# Interface mutations in a minibinder designed against shikimate kinase

The starting design is a 77-residue helical minibinder that sits against its target, shikimate kinase, mainly through helices 1, 2 and 4.

Target sequence: MKNIVLIGMPATGKSTVGVILAKLLGYNFIDTDILLALEQKKTLSQIISANGYDKFIESEGKIGESLKCEKTVIATGGSMIFSENAIRRLSENGIVIWLDTPVEELERRMVGTLLDRGVAAPSQLTLHEIFEIREPLYKKYAQLRILCTGTSELVATRLREMLINEKLI

Starting design: SENETLEKKLDIGDNEMAYDMYEIQFEDDEEKREEGIKKIIKENTKKDIENLIDIAEAYKEYPDAKKFLEELKELLQ

Computed backbone of the complex, before any changes:
Amino acid sequence: MKNIVLIGMPATGKSTVGVILAKLLGYNFIDTDILLALEQKKTLSQIISANGYDKFIESEGKIGESLKCEKTVIATGGSMIFSENAIRRLSENGIVIWLDTPVEELERRMVGTLLDRGVAAPSQLTLHEIFEIREPLYKKYAQLRILCTGTSELVATRLREMLINEKLI
Amino acid sequence: SENETLEKKLDIGDNEMAYDMYEIQFEDDEEKREEGIKKIIKENTKKDIENLIDIAEAYKEYPDAKKFLEELKELLQ
Repeated sequence: MKNIVLIGMPATGKSTVGVILAKLLGYNFIDTDILLALEQKKTLSQIISANGYDKFIESEGKIGESLKCEKTVIATGGSMIFSENAIRRLSENGIVIWLDTPVEELERRMVGTLLDRGVAAPSQLTLHEIFEIREPLYKKYAQLRILCTGTSELVATRLREMLINEKLI
Repeated sequence: SENETLEKKLDIGDNEMAYDMYEIQFEDDEEKREEGIKKIIKENTKKDIENLIDIAEAYKEYPDAKKFLEELKELLQ
């Protein structure tokens, strides 16, 4: 049984949709960022602080390259798409699905988080600018795309139906 | 700084529910861990908590995740 690999923008809900989908399919579930944190015994914030953002991306990619699982829903960390070797390996044994949430919806979901955390002045990309950079990679790597509207449960149910209709499960 | 770190984490696409789990499961102070877990329970829906339990169950072979899962379930009773 092939894996199901979820890619998409931050705040899309890849882990929540992913764990619900895994339950619906009787599949295992992995979130690559949780796995990285557990293996290093550090929060992602601590990993980035200790090693820097570039090393964090590299470490996340090594997790993706090393996975030897099957019949598993894999929620990828947001920077996995920047690791070409990782995506290639994930795609060899899995179906890559782009969870496409409209940027305006992502912006609404994230406003409270950024404001509450006192984003005080670092130079920062808008979500729209982040999406412009990442969208070509989502299009390049995804075998399937689903527009994410409604609840995570609804999205997971539609994903299951799409996979059945495409005869991929 | 903490603000810079969180901003970078958001830029790289972290999932909201997994973020709360990350922050708490590595807190060594038992009182702070309990307070953190109670906050998660108070601030989230029953369905969100069920999804978090399902996520944590996937990693129960890791001691830190197992401990988080056990503490979460105990406080839900």

Binder Ala18, Tyr22, Phe26, Tyr59, Tyr62 and Ala65 surround a largely hydrophobic patch on the target helix bearing Ile34, Leu35, Ala37 and Leu38. Binder helix 4 also covers target Val19 and Phe29 and forms salt bridges, while helix 1 reaches target Ile48 and Met110.

All structures are computational predictions, and the outcomes come from scoring their interfaces rather than from measurement. Each design is built on and compared with the best so far, called the template.

## p.Lys47Glu

This design scores level with the starting design, which remains the template. Lys47, on binder helix 4, forms a salt bridge with target Glu153, whereas glutamate finds no lasting partner. That bridge appears to contribute little.

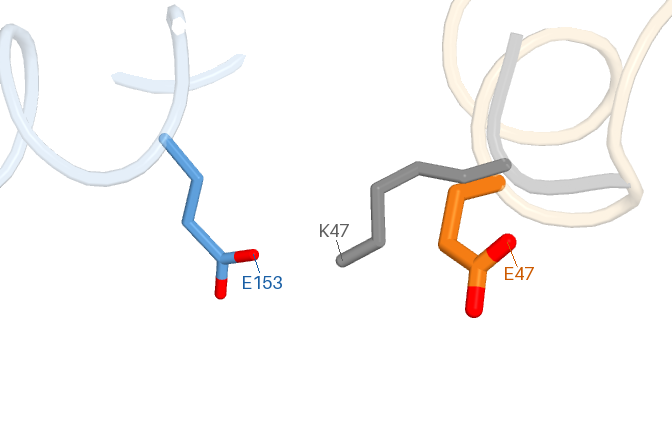
Binder p.Lys47Glu near target Glu153, with the old side chain in gray, the new one in orange and the target in blue. Throughout, dashed lines are the polar contacts of just the one model drawn; a bond that most other predictions lack is treated as absent in the text.

## p.Asp11Glu, p.Phe26Tyr and p.Tyr62Glu

Together these mutations score far below the template and are dropped. In the template, binder Phe26 rests against target Ala37, Leu38 and the Lys41–Thr43 loop, binder Tyr62 covers target Leu35 and Leu38, and binder Asp11 grazes target Pro10 and Arg134. The variant cannot be placed reliably, so its contacts are unknown. Added polarity around the hydrophobic patch is a plausible cause, but no single mutation can be blamed.

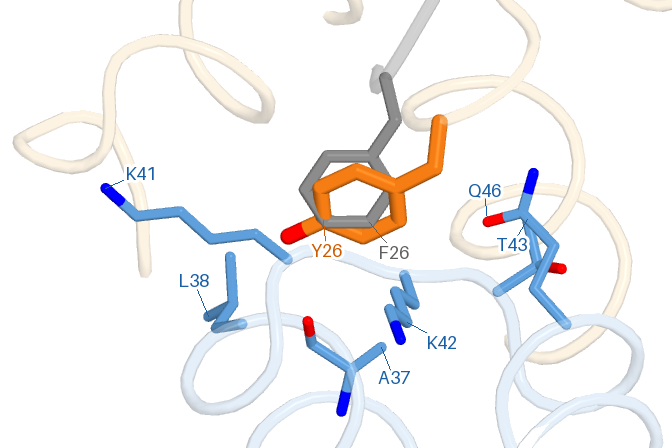
Binder p.Phe26Tyr with target Ala37, Leu38, Lys41, Lys42 and Thr43.

## p.Phe26Glu

This single mutation scores far below the template and is discarded. Again, the prediction yields no dependable arrangement. Glutamate replaces the helix 2 ring that lies against target Ala37 and Leu38, probably giving up nonpolar packing while introducing a charge that is costly to bury.

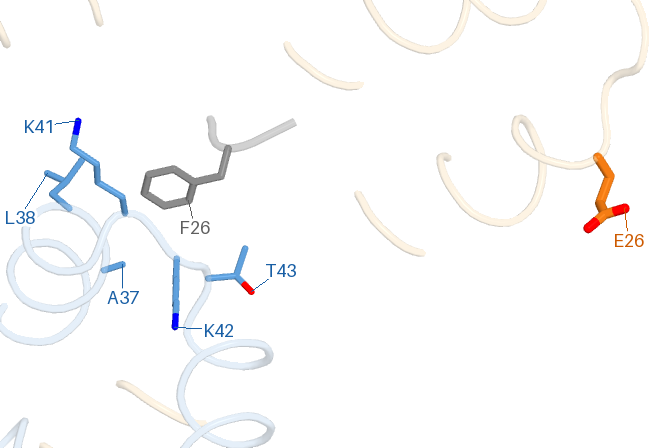
Binder p.Phe26Glu superposed on the template's pose, beside target Ala37, Leu38 and Lys41–Thr43.

## p.Gln25Phe

The design scores above the template and replaces it. Gln25, on binder helix 2, only brushes target Leu38, whereas phenylalanine settles against it. The ring likely extends the hydrophobic cover already supplied by binder Phe26.

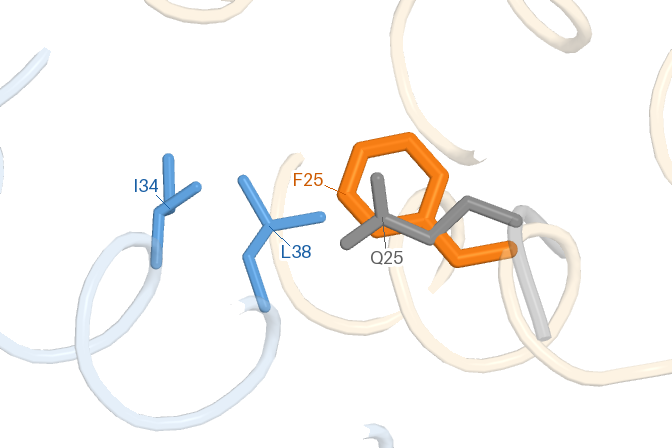
Binder p.Gln25Phe with target Ile34 and Leu38.

## p.Tyr59His

Histidine here scores above the template and is carried forward. Both side chains hydrogen-bond from binder helix 4 to the backbone of target Asp31 and contact target Ile34 and Leu35. Histidine gives up target Leu38 but fits against target Phe29, Ile30 and Asp31; elsewhere, binder Tyr22 loses target Ala37. The smaller ring may sit more snugly along the target strand while preserving the polar link.

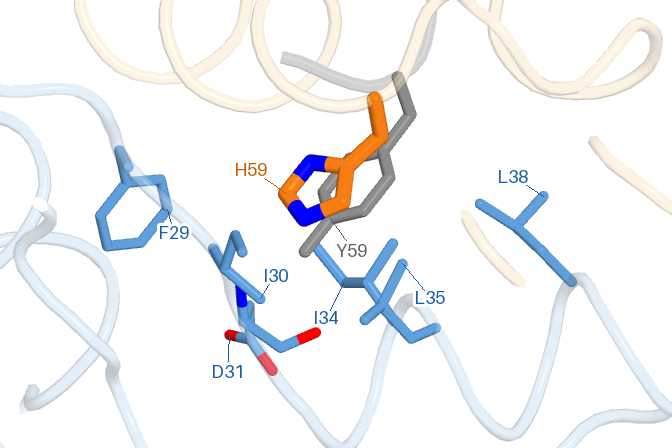
Binder p.Tyr59His with target Phe29–Asp31, Ile34, Leu35 and Leu38.

## p.Lys8Arg, p.Glu23Asp and p.Asp54Leu

The combination scores about the same as the template and is not kept. Binder Arg8 reaches target Tyr53, where lysine has no consistent partner, and binder position 23 stays marginal. Binder Leu54 trades the salt bridge with target Lys23 for nonpolar contact with target Val19. Binder Tyr22 and His59 also gain contacts, so the changes either offset one another or matter little.

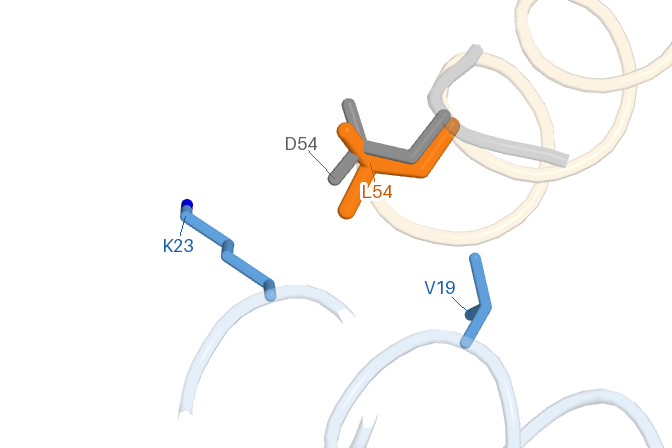
Binder p.Asp54Leu with target Val19 and Lys23.

## p.Asp14Glu, p.Glu16Arg and p.Glu23Asp

This design scores on a par with the template, which stays. Unlike the unengaged aspartate, binder Glu14 contacts target Pro10, makes a backbone hydrogen bond with target Ala11 and forms a salt bridge with target Lys14. Binder Arg16 firms up a faint contact with target Thr113, while binder Asp23 remains peripheral. The added contacts do not explain the flat result, though the cost of stripping water from charged groups may cancel their benefit.

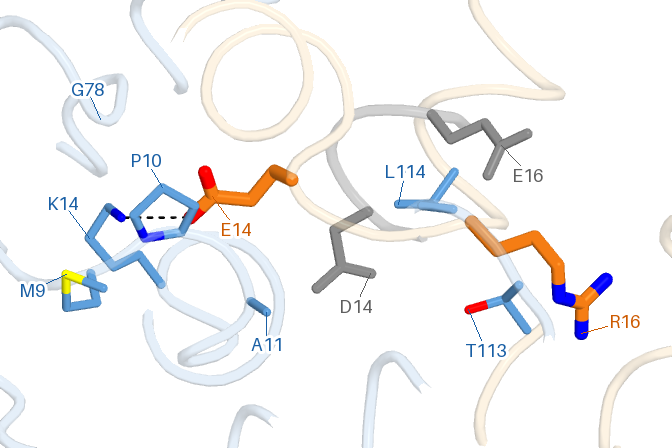
Binder p.Asp14Glu and p.Glu16Arg near target Pro10, Ala11, Lys14 and Thr113, with the old binder superposed on the new pose.

## p.Tyr22Leu

The leucine design scores above the template and takes its place. Tyr22, on binder helix 2, contacts target Ile34, Thr43 and Leu44; leucine keeps both aliphatic partners and exchanges the threonine for target Ala37. Binder His59 also picks up target Leu38. A compact, wholly nonpolar side chain seems to suit this surface better than a long phenol.

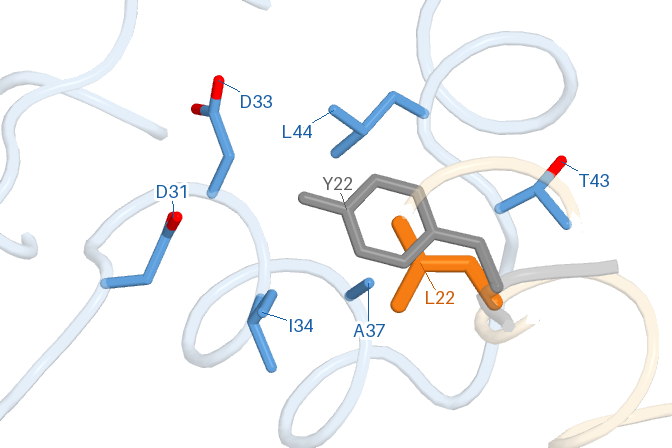
Binder p.Tyr22Leu with target Ile34, Ala37, Thr43 and Leu44.

## p.Glu4Phe

The mutation scores level with the template, which is retained. Glu4, in the binder's N-terminal loop, skims target Ala120, whereas phenylalanine lies against target Ser45 and Ile48. This extra packing brings no evident advantage by itself.

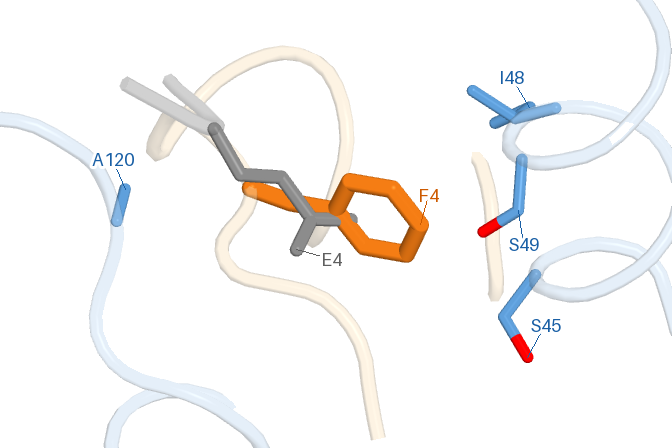
Binder p.Glu4Phe with target Ser45, Ile48, Ser49 and Ala120.

## p.Lys8Glu

This charge reversal scores much like the template and does not displace it. Lys8, on binder helix 1, now contacts target Tyr53; glutamate keeps that contact and adds target Ile48, while binder Glu7 also reaches the tyrosine. Neither charge at position 8 forms a salt bridge with the target, which may explain the tolerance.

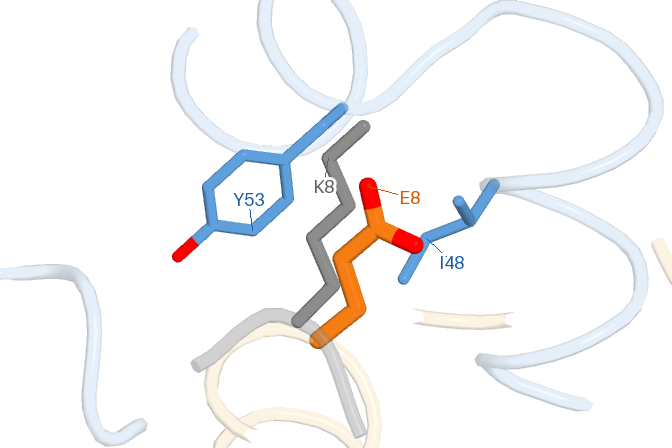
Binder p.Lys8Glu with target Ile48 and Tyr53.

## p.Ala65Ile

Isoleucine at this position scores below the template and is rejected. It contacts target Leu38 from binder helix 5, as alanine does, but binder Phe26 and His59 both lose that leucine, and binder Leu22 loses target Leu44. Binder Asp14 also approaches the like-charged target Asp33. Despite a new hydrogen bond from binder Asn15 to target Ser15, the branched side chain appears to crowd a closely fitted patch.

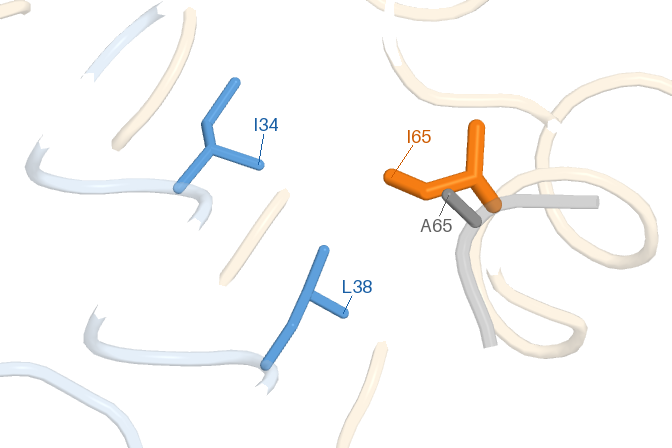
Binder p.Ala65Ile with target Ile34 and Leu38.

## p.Glu7Ala

The design scores even with the template and is set aside. Glu7, on binder helix 1, leans on target Ile130 and forms a salt bridge with target Arg134. Alanine loses these interactions but hydrogen-bonds to the arginine through its own backbone, which may compensate.

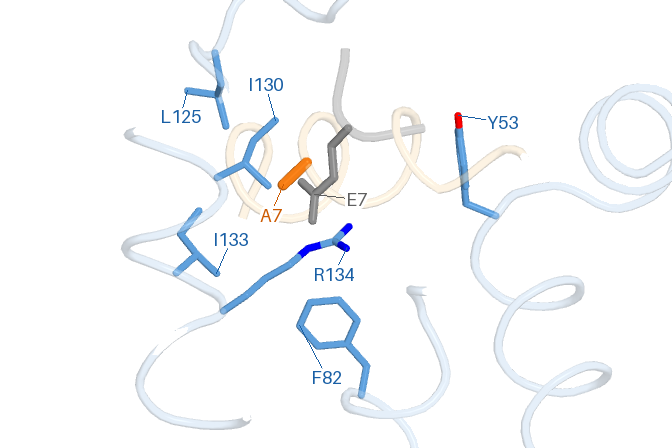
Binder p.Glu7Ala with target Tyr53, Ile130 and Arg134.

## p.Lys8Asn

Asparagine scores about the same as the template and is not adopted. Like lysine, it contacts target Tyr53, suggesting again that this position needs no particular charge. Elsewhere, binder Tyr19 gains target Arg117, and binder Lys47 loses its salt bridge with target Glu153.

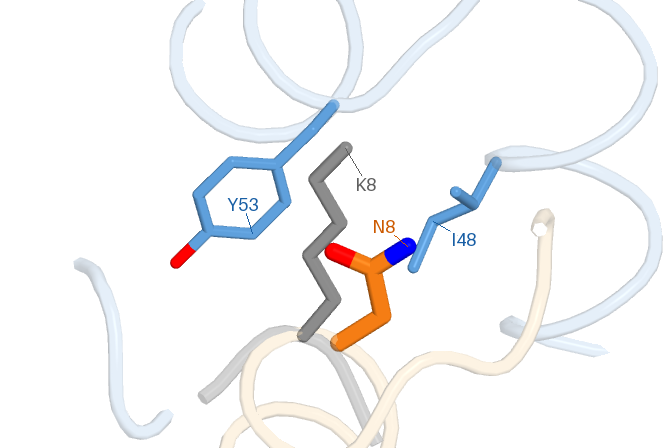
Binder p.Lys8Asn with target Ile48 and Tyr53.

## p.Glu4Lys, p.Leu6Phe and p.Asp54Val

This set scores below the template and is dropped. Binder Lys4 has no stable partner, while binder Phe6 keeps leucine's contact with target Ile130 and adds target Leu114, Pro122 and Leu127. Binder Val54 contacts target Val19 and Lys23 but cannot form aspartate's salt bridge. Nearby, binder Asn51 shifts from target Thr16 and Ile20 to target Val19 and Lys23, and binder Ile55 loses target Ser15. Helix 4 may be seated less well, but the responsible mutation is not isolated.

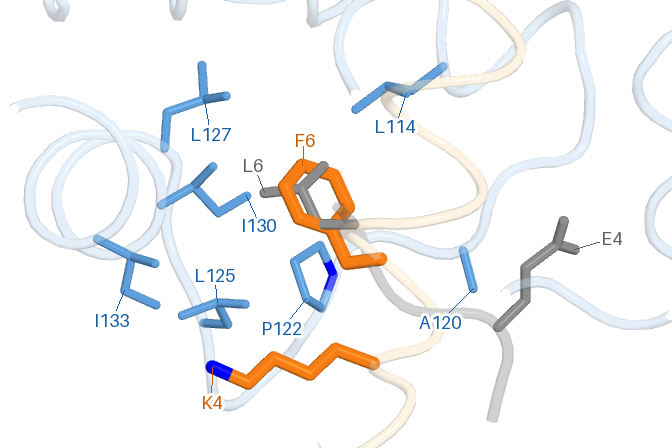
Binder p.Leu6Phe and p.Glu4Lys with target Leu114, Ala120, Pro122, Leu127 and Ile130.

## p.Glu4Phe, p.Lys8Glu and p.Ala18Ile

The combination scores above the template and is carried forward whole. Binder Phe4 again meets target Ser45 and Ile48, and binder Glu8 meets target Ile48 and Tyr53. On binder helix 2, Ala18 has no persistent contact in the template, whereas isoleucine reaches target Ile34. Among other shifts, binder Tyr19 gains target Leu114 and binder Phe26 loses target Leu38.

Since p.Glu4Phe and p.Lys8Glu are each neutral on the same template, filling space with Ile18 is the likeliest explanation. It is not tested alone, however, so a joint effect remains possible.

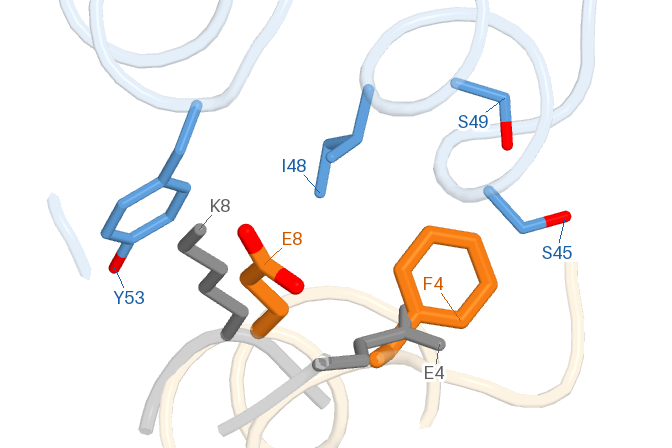
Binder p.Glu4Phe and p.Lys8Glu with target Ser45, Ile48, Ser49 and Tyr53.

## p.Glu7Ala, p.Ile12Met and p.Asp54Glu

These mutations score level with the template and are not kept. Binder Ala7 gives up the salt bridge with target Arg134. Binder Met12 keeps target Ser45 and Ile48 but loses target Leu44, and binder Glu54 preserves the bridge with target Lys23. New contacts from binder Lys9 to target Leu114 and Arg117 may balance the losses.

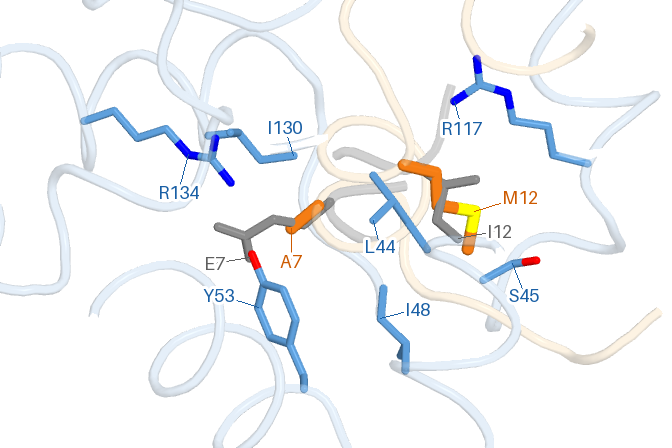
Binder p.Glu7Ala and p.Ile12Met with target Leu44, Ser45, Ile48, Tyr53 and Arg134.

## The resulting design and the target's preferences

The best design carries p.Glu4Phe, p.Lys8Glu, p.Ala18Ile, p.Tyr22Leu, p.Gln25Phe and p.Tyr59His. It scores far above the starting design, and its interface is predicted with confidence.

Final sequence: SENFTLEEKLDIGDNEMIYDMLEIFFEDDEEKREEGIKKIIKENTKKDIENLIDIAEAHKEYPDAKKFLEELKELLQ

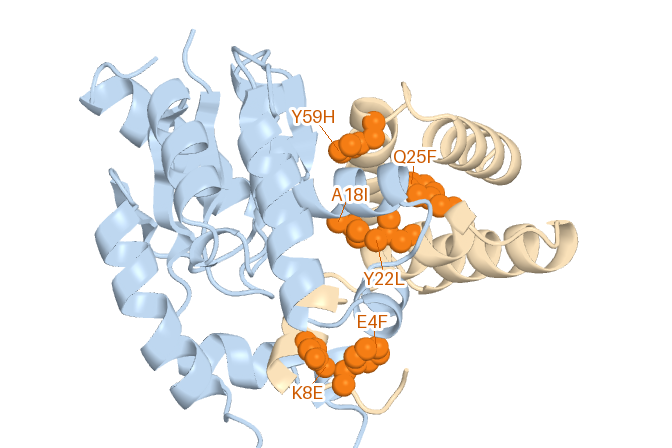
The final complex, with the target in pale blue, the binder in pale orange and side chains that differ from the start as orange spheres.

The predictions favor closely fitted, mostly nonpolar cover over target Ile34, Leu35, Ala37 and Leu38. On the binder, this means aliphatic Ile18 and Leu22, aromatic Phe25 and Phe26, and a small Ala65. At binder position 59, they prefer histidine, a compact ring that hydrogen-bonds to the backbone of target Asp31. Binder Tyr62 borders this patch, and binder Ile55 covers target Val19 and Phe29, though neither is tested alone.

Binder positions 7, 8 and 47 tolerate changes of charge, and extra contacts outside the patch do not reliably improve predicted binding. The changes to avoid are a negative charge at binder position 26 and branched bulk at position 65. Around this patch, the predictions reward side chains sized to the available space, whether that means larger or smaller.